# Nanobody substitutions against a Coriobacteriales Tat pathway signal sequence domain protein

The target is a Tat pathway signal sequence domain protein from Coriobacteriales.

Target sequence: MGNLTRRNFVLGSLGVASMFGLAACGGNATTESQELSQEEMLEQAEELDLEAFHEMDSENEAKAKQEYDGKIFRCTAIIGDINPTYVRVGQVILGQFCNTLCVELSEDELASLSKEQEITVCGKFQYVQVESRLVDAFIVE

Starting nanobody, numbered sequentially: EVQLVESGGGLVQAGGSLRLFCAASGFTFSDTVVAWLRQAPGKRREWVAMIFPGGSTNYADSVKDRFTISRDNAKNTVSLQMNSLKPEDTAIYFCAAEVLINPDENEYEDHWGQGTQVTVSS

Structure prediction before any mutation:
């Protein structure tokens, strides 16, 4: 009757500042968006603990927004509903899909997903009272 | 050594109420996620409610607003208050916990009680 699970945090602390900027792109006096690259987002990303976020949100929504909104996270979770513009991910605890988060991914990324598989994503946390999301997100390989 | 023991089941008329209890022993109760699940005759086991160490709760849509899960860490118990019972709530109700078995590896194992029968007559 018992199932074995692991809930590990990855303590990722990288002191690596080796970024080759996009200076090659900016040499032609063209106006360019200053969005973070996927590599830069991964370097900034904190590990998102879905259970901890949802516990804090349950106790104090204002605090949860203050602590999480706008930060870049890396999150490993189970794929739930797959929609044309986002995927709902979460945890399976005692057989229940819970502690969910929506992740906005590209059409090609979304089309590649399978329900109930594990995924690791990186994105910018956007607090929404009904269901928070990761935006500007991508799949981490 | 790890034990989960359900009690409080019985026969009740539709519209009535019951309170189930789950007594836990053999592990650090205050750090565990605990849930109630149920299995009706001829059906797969389904989730009913869960309660996290911090006290947050989740419910299945079919029981939302009728059932309330709560925990008492001092007594190592979880309870399920079931109100406005319907014949479709008839099932064996199980208590389950996600128990830490290896703190060095942060490794958990699911444990289940034997269940308690709830029968709701029409």
């Amino acid at each position: 009757m018992g199932n074995l699970t692991r809930r590990n945090f990855v303590l990722g602390s990288l002191g690596v500042a080796s970024m080759f900027g996009l200076a090659a792109c900016g040499g032609n006096a063209t106006t360019e968006s200053q969005e973070l690259s996927q590599e830069e987002m991964l370097e900034q990303a904190e590990e998102l603990d879905l259970e901890a976020f949802h516990e804090m949100d349950s106790e104090n929504e204002a605090k949860a927004k203050q602590e999480y909104d706008g930060k870049i996270f890396r999150c490993t979770a189970i794929i739930g509903d797959i929609n044309p513009t986002y995927v709902r991910v979460g945890q399976v605890i005692l057989g229940q899909f819970c502690n969910t988060l929506c992740v906005e991914l590209s059409e090609d990324e979304l089309a590649s997903l399978s329900k109930e598989q594990e995924i690791t994503v990186c994105g910018k946390f956007q607090y929404v009272q009904v269901e928070s999301r990761l935006v500007d997100a991508f799949i981490v390989e | 050594e790890v034990q989960l023991v359900e009690s409080g089941g019985g026969l009740v008329q539709a519209g009535g109420s019951l309170r189930l209890f789950c007594a836990a022993s053999g592990f650090t109760f205050s750090d565990t996620v605990v849930a109630w699940l149920r299995q009706a005759p001829g059906k797969r086991r389904e989730w009913v409610a869960m309660i996290f160490p911090g006290g947050s709760t989740n419910y299945a849509d079919s029981v939302k607003d009728r059932f309330t899960i709560s925990r008492d860490n001092a007594k190592n118990t979880v309870s399920l208050q079931m109100n406005s019972l319907k014949p479709e709530d008839t099932a064996i109700y199980f208590c389950a916990a996600e128990v830490l078995i290896n703190p060095d590896e942060n490794e958990y194992e699911d444990h289940w009680g034997q269940g308690t029968q709830v029968t709701v007559s029409s």

All structures and outcomes here are computed predictions about the binding interface, not measurements.

## Candidate 1

What happens when the binder's CDR2 takes P53->S, G54->S and N58->D?

The candidate is predicted to bind worse, so the starting design stays. Binder P53 and G54 lie at the edge of an acidic target patch around E55, and N58 grazes target C98. The variant cannot be placed reliably, leaving the responsible substitution unknown.

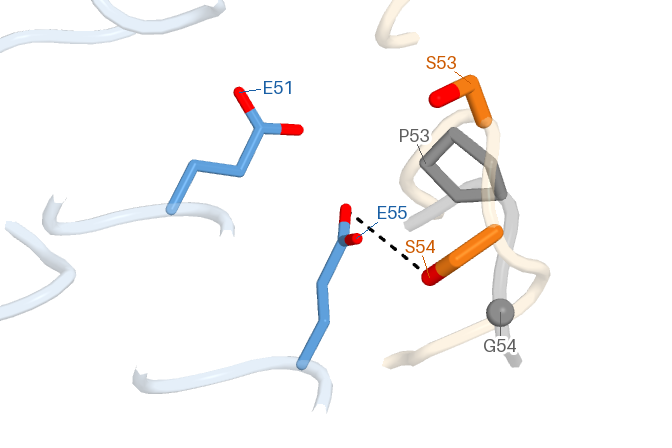
G54->S and P53->S near target E51 and E55, with old side chains gray, new ones orange and target residues blue. Only one of the repeated predictions is pictured each time, with dashes for its possible hydrogen bonds; only those that persist from model to model count as bonds in the text.

## Candidate 2

How does the binder fare with P53->K in CDR2 and N106->G in CDR3?

It is expected to be a stronger binder, and both substitutions carry forward. Like the proline, K53 only brushes target E51 and E55, though its positive charge may suit these acids. Position 106 gives up a hydrogen bond to the backbone of target R7, but glycine may let the loop settle more easily. Binder F52 also trades target I93 for C98. Neither substitution can be credited alone.

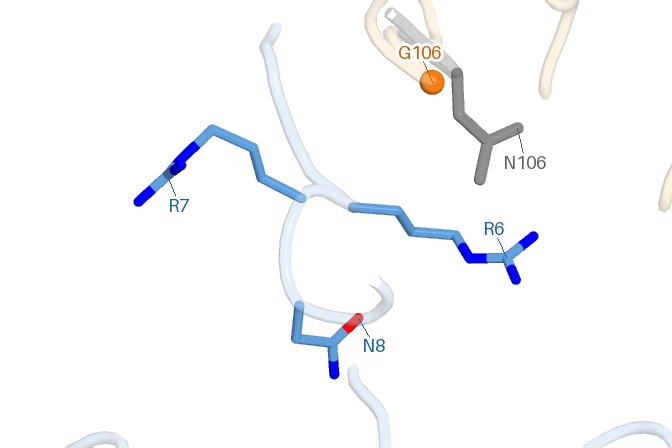
N106->G beside target R6, R7 and N8.

## Candidate 3

What follows from V33->L in CDR1 with F52->P and G54->A in CDR2?

The combination is predicted to destabilize the complex greatly and is dropped. In the best design so far, binder V33 rests on target I93, F52 lies against E51, C98 and N99, and G54 hardly reaches the target. No dependable binding arrangement emerges for the variant. Losing the aromatic ring is a plausible cause, but the other substitutions may contribute.

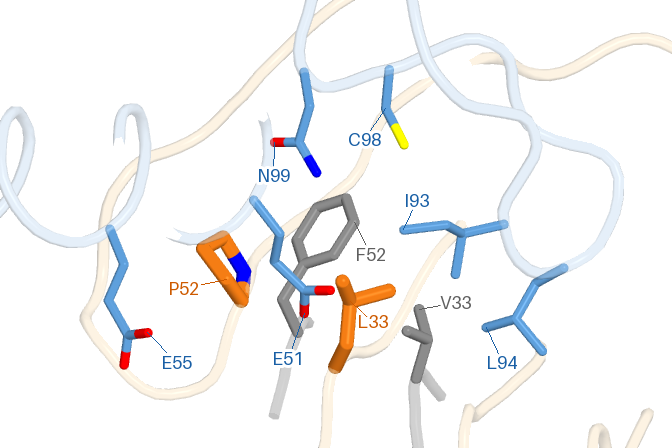
F52->P and V33->L among target E51, I93, C98 and N99.

## Candidate 4

Does K53->Y in CDR2 help or hurt?

It is expected to reduce affinity, so lysine stays. Binder K53 makes only glancing contact with target E51 and E55, yet with tyrosine the binder's placement becomes uncertain. A bulky neutral ring may fit poorly here or forfeit a longer-range attraction to the acids.

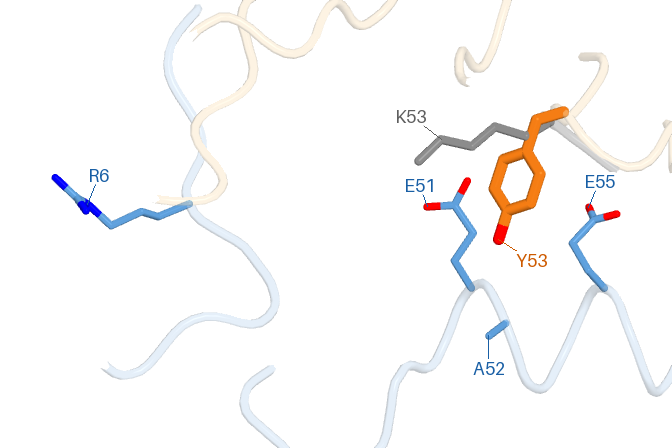
K53->Y near target R6, E51, A52 and E55.

## Candidate 5

What is the effect of S56->D in CDR2 together with A97->E in CDR3?

The pair is predicted to be very harmful and is not kept. Binder S56 hydrogen-bonds to target E55, while A97 sits at the fringe of target L94. The new contacts cannot be established, but aspartate could repel E55, and glutamate could be costly to bury near a leucine.

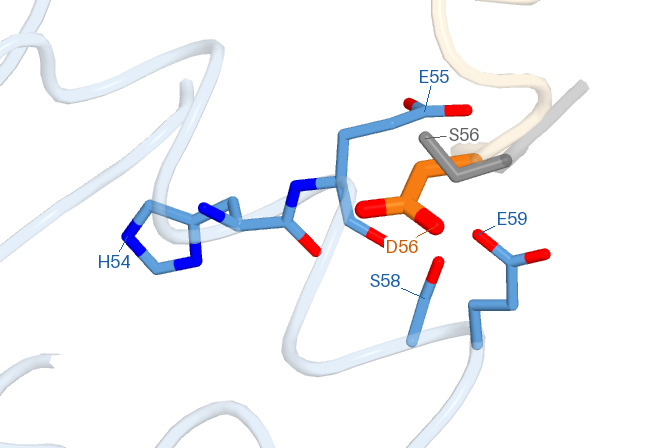
S56->D overlaid on the earlier design's pose, with target H54, E55, S58 and E59.

## Candidate 6

What does F52->V in CDR2 do by itself?

The result is expected to be a much weaker binder, so F52 remains. Its ring lies against target E51, C98 and N99, whereas the valine variant has no convincing placement. Valine is also hydrophobic, which suggests that this site needs the reach or flat shape of phenylalanine.

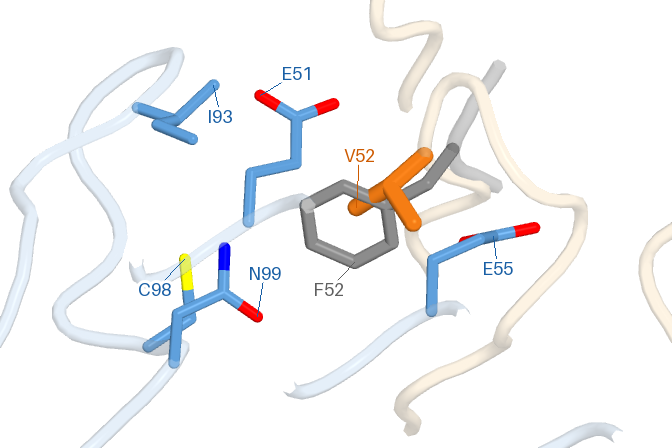
F52->V overlaid on the earlier design's pose, among target E51, I93, C98 and N99.

## Candidate 7

How do V33->G in CDR1 and F52->W in CDR2 affect the complex?

They are predicted to destabilize it severely, and both are discarded. Glycine removes the side chain that meets target I93, and tryptophan may be too large for the space beside target E51, C98 and N99. Without a trustworthy structure for the variant, either explanation is tentative.

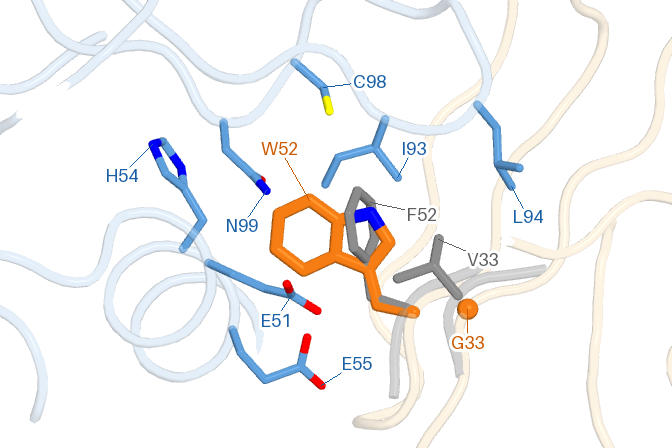
F52->W and V33->G overlaid on the earlier design's pose, near target E51, I93, C98 and N99.

## Candidate 8

What comes of S56->Y in CDR2?

It is expected to enhance affinity and joins the best design so far. Serine offers a hydrogen bond to target E55. Tyrosine instead lies along the target helix at H54, E55 and S58 and hydrogen-bonds to target N99. Covering more of the helix while retaining a polar group probably explains the gain. Meanwhile, binder F52 moves from target C98 back to I93, and binder A35 loses contact with target L94.

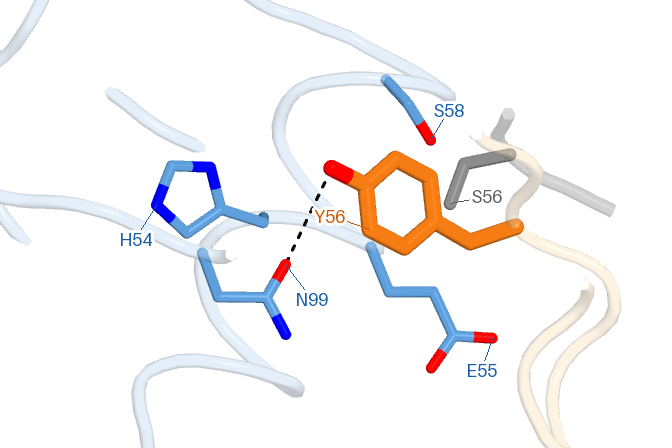
S56->Y with target H54, E55, S58 and N99.

## Candidate 9

What happens with V33->R in CDR1 plus G54->H and G55->N in CDR2?

Predicted binding is about the same, and the set is not adopted. R33 keeps the contact with target I93 and adds a salt bridge to E51, H54 settles against target E55, and N55 finds no lasting partner. However, the binder shifts, and CDR3 loses a salt bridge to target R6, a backbone hydrogen bond to R7 and some packing on L94. The gains and losses appear to cancel.

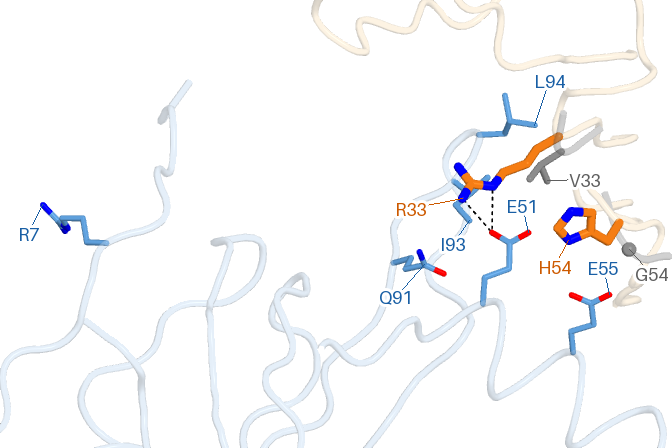
V33->R and G54->H near target R7, E51, E55 and I93.

## Candidate 10

How does the charge reversal E98->R in CDR3 turn out?

It is predicted to be harmless but no improvement, so E98 stays. Glutamate forms a salt bridge with target R7 and leans on L94. Arginine pairs with target E51 instead and contacts both I93 and L94. Either charge thus finds a partner, though the added packing may be offset as binder G106 and Y108 lose backbone hydrogen bonds to target R7 and T5.

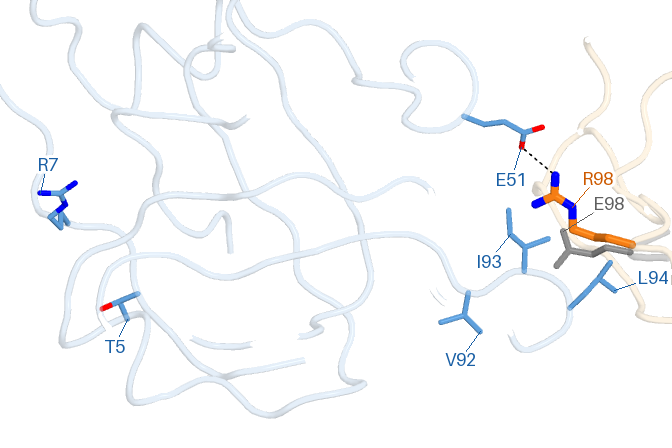
E98->R among target T5, R7, E51, I93 and L94.

## Candidate 11

What results from V33->I and V34->F in CDR1 with E107->L in CDR3?

This candidate is predicted to bind better and becomes the best design so far. I33 preserves the packing on target I93, and F34, like valine, only skims L94. L107 rests against target R6, where glutamate has little contact by this stage. Binder A35 regains target L94, E109 reaches target L4, and D110 gains a backbone hydrogen bond with target G2. The fit seems snugger overall, but no substitution is isolated as the cause.

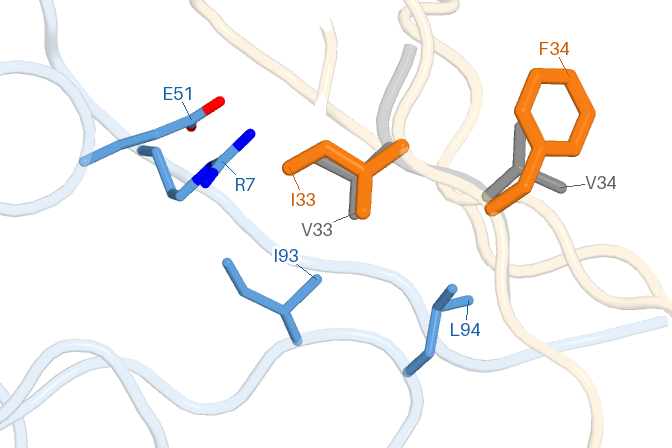
V33->I and V34->F near target R7, E51, I93 and L94.

## Candidate 12

What do F52->Y in CDR2 and D110->N in CDR3 do together?

They are expected to reduce affinity and are left out. Y52 still meets target E51 and I93 and now hydrogen-bonds to N99. N110 keeps the backbone hydrogen bond with target N3 but loses both bonding and packing at G2. That looser hold on the target's N-terminus may be the cost, although the added hydroxyl at 52 could share the blame.

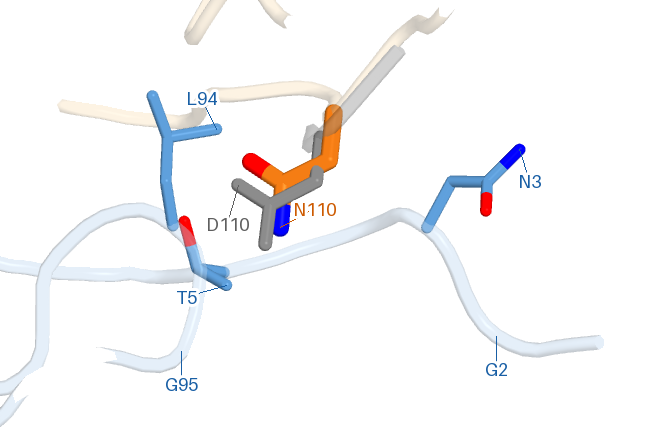
D110->N beside target G2, N3 and L94.

## Candidate 13

How does the design respond to A35->M in CDR1 and H111->S in CDR3?

It is expected to be a weaker binder, so neither is retained. Methionine keeps alanine's contact with target L94 and extends to Q96, which also gains a hydrogen bond from binder W47. Serine loses histidine's faint contact with target M1. These contacts do not readily explain the decline.

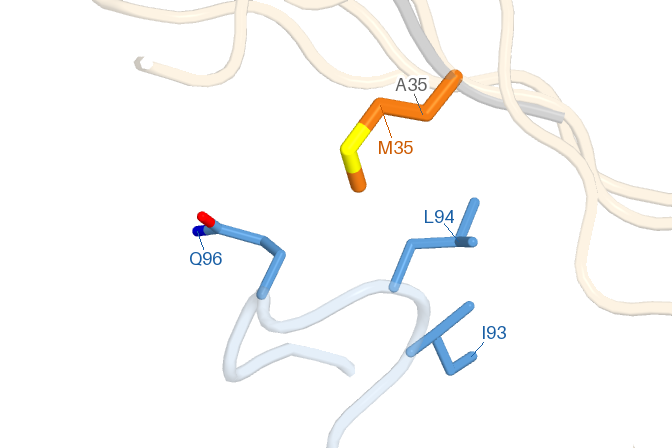
A35->M next to target I93, L94 and Q96.

## Candidate 14

What is the consequence of E98->P in CDR3?

It is predicted to be harmful, and glutamate stays. Proline still touches target L94 but cannot form the salt bridge to R7, and binder A35 slips away from L94. Since arginine is tolerated here, the position may need a salt bridge of either polarity, or a backbone free of proline's constraints.

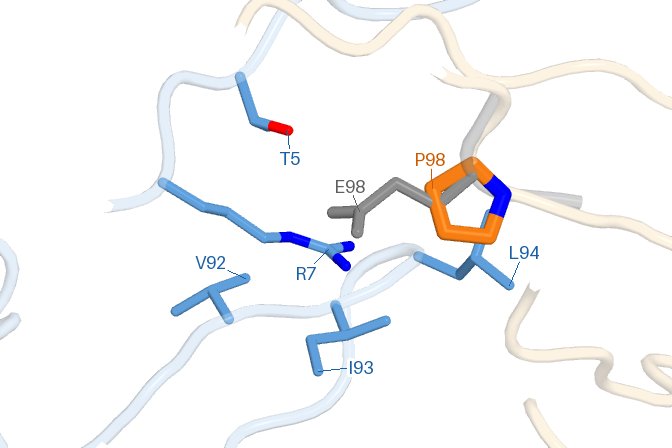
E98->P near target T5, R7, I93 and L94.

## Candidate 15

What happens when K53->P and Y56->S in CDR2 accompany E105->R in CDR3?

The candidate is predicted to bind far worse and is set aside. It removes the tyrosine covering target H54, E55 and S58, and replaces the acidic partner of target R6 with a potentially repelling charge. Any relief from removing binder K53, now close to the like-charged target R7, seems outweighed. The variant's position is too uncertain to separate these effects.

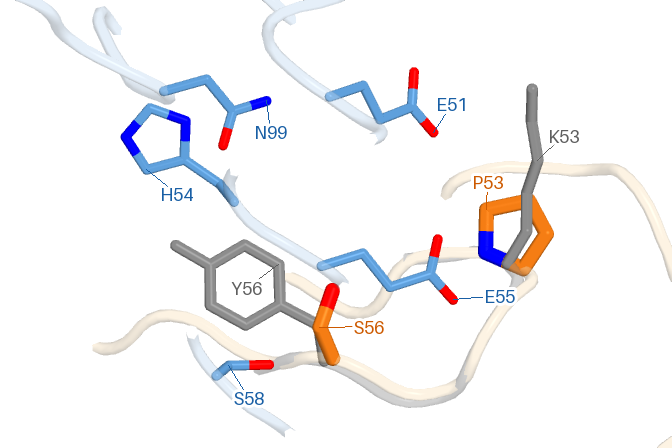
Y56->S and K53->P with target E51, H54, E55, S58 and N99.

## Candidate 16

How does V99->K in CDR3 affect binding?

Affinity is expected to be essentially unchanged, and valine is kept. Neither side chain has a persistent contact with the target, which probably explains the tolerance. Binder D110 loses its packing on target G2 without evident cost.

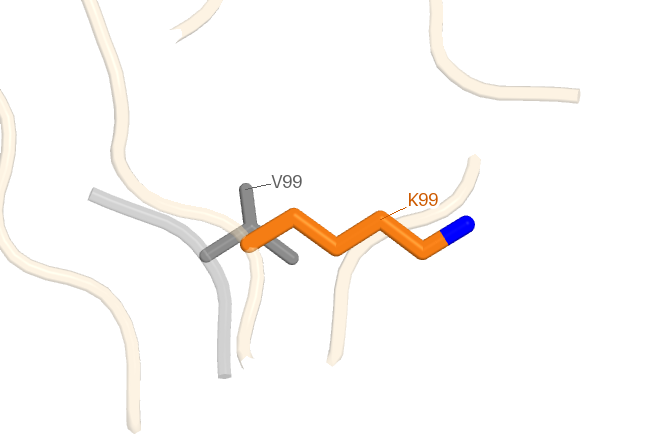
V99->K, with no target residue close enough to be drawn.

## Candidate 17

What follows from F52->L in CDR2 and E105->Q in CDR3?

They are expected to reduce affinity sharply, and neither carries forward. Leucine removes the ring that meets target E51, I93 and N99, while neutral glutamine cannot keep the salt bridge to target R6. The new contacts are unresolved. The result echoes F52->V, but either substitution could contribute.

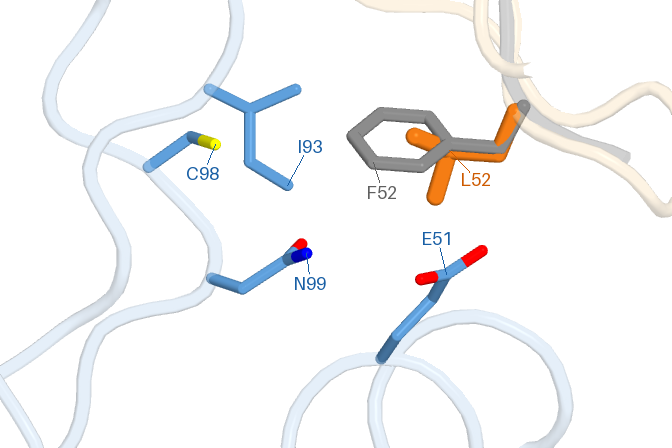
F52->L overlaid on the earlier design's pose, among target E51, I93, C98 and N99.

## Candidate 18

What does N58->I in CDR2 do to the complex?

It is predicted to stabilize the complex and is kept. Asparagine scarcely reaches target C98, whereas isoleucine sits against it, probably because a nonpolar side chain better suits cysteine. Binder framework residue W112 also gains contact with target M1.

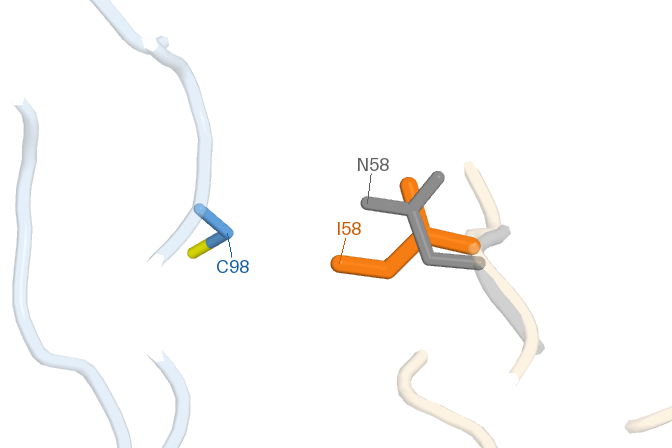
N58->I beside target C98.

## The resulting design and what the target favors

Candidate 18 is the best overall, carrying V33->I, V34->F, P53->K, S56->Y, N58->I, N106->G and E107->L. It is predicted to bind far better than the starting design, with moderate confidence in the modelled interface.

Final sequence: EVQLVESGGGLVQAGGSLRLFCAASGFTFSDTIFAWLRQAPGKRREWVAMIFKGGYTIYADSVKDRFTISRDNAKNTVSLQMNSLKPEDTAIYFCAAEVLINPDEGLYEDHWGQGTQVTVSS

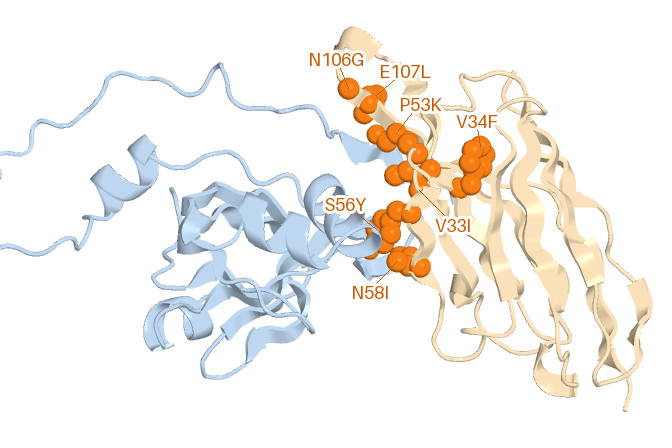
The whole final complex, with the target pale blue, the binder pale orange and side chains that differ from the start as orange spheres.

The predictions favor a largely nonpolar binder surface over target I93, L94, Q96 and C98, supplied by I33, A35, W47, M50, I58 and A96. Beside the target helix, they favor phenylalanine at binder position 52 and tyrosine at 56, whose ring covers the helix while its hydroxyl can bond to target N99. Single substitutions give the clearest support for F52, Y56 and I58, and for lysine over tyrosine at 53.

Along the target's N-terminal segment, the predictions favor backbone hydrogen bonds from binder G106, Y108 and D110, with acidic E98 and E105 pairing with target R7 and R6. Arginine is tolerated at 98, where it finds another partner. Binder I33, F34, G106 and L107 belong to favorable combinations, but their individual value is unknown.

The predictions argue against valine at binder position 52 and proline at 98. Every other replacement tried for F52 also fares worse, as do an acid at 56 or 97, methionine at 35 and loss of the acid at 105 or 110, though these warnings rest on combined substitutions. Added contacts appear most useful when they preserve CDR3's hold on the target's N-terminal segment.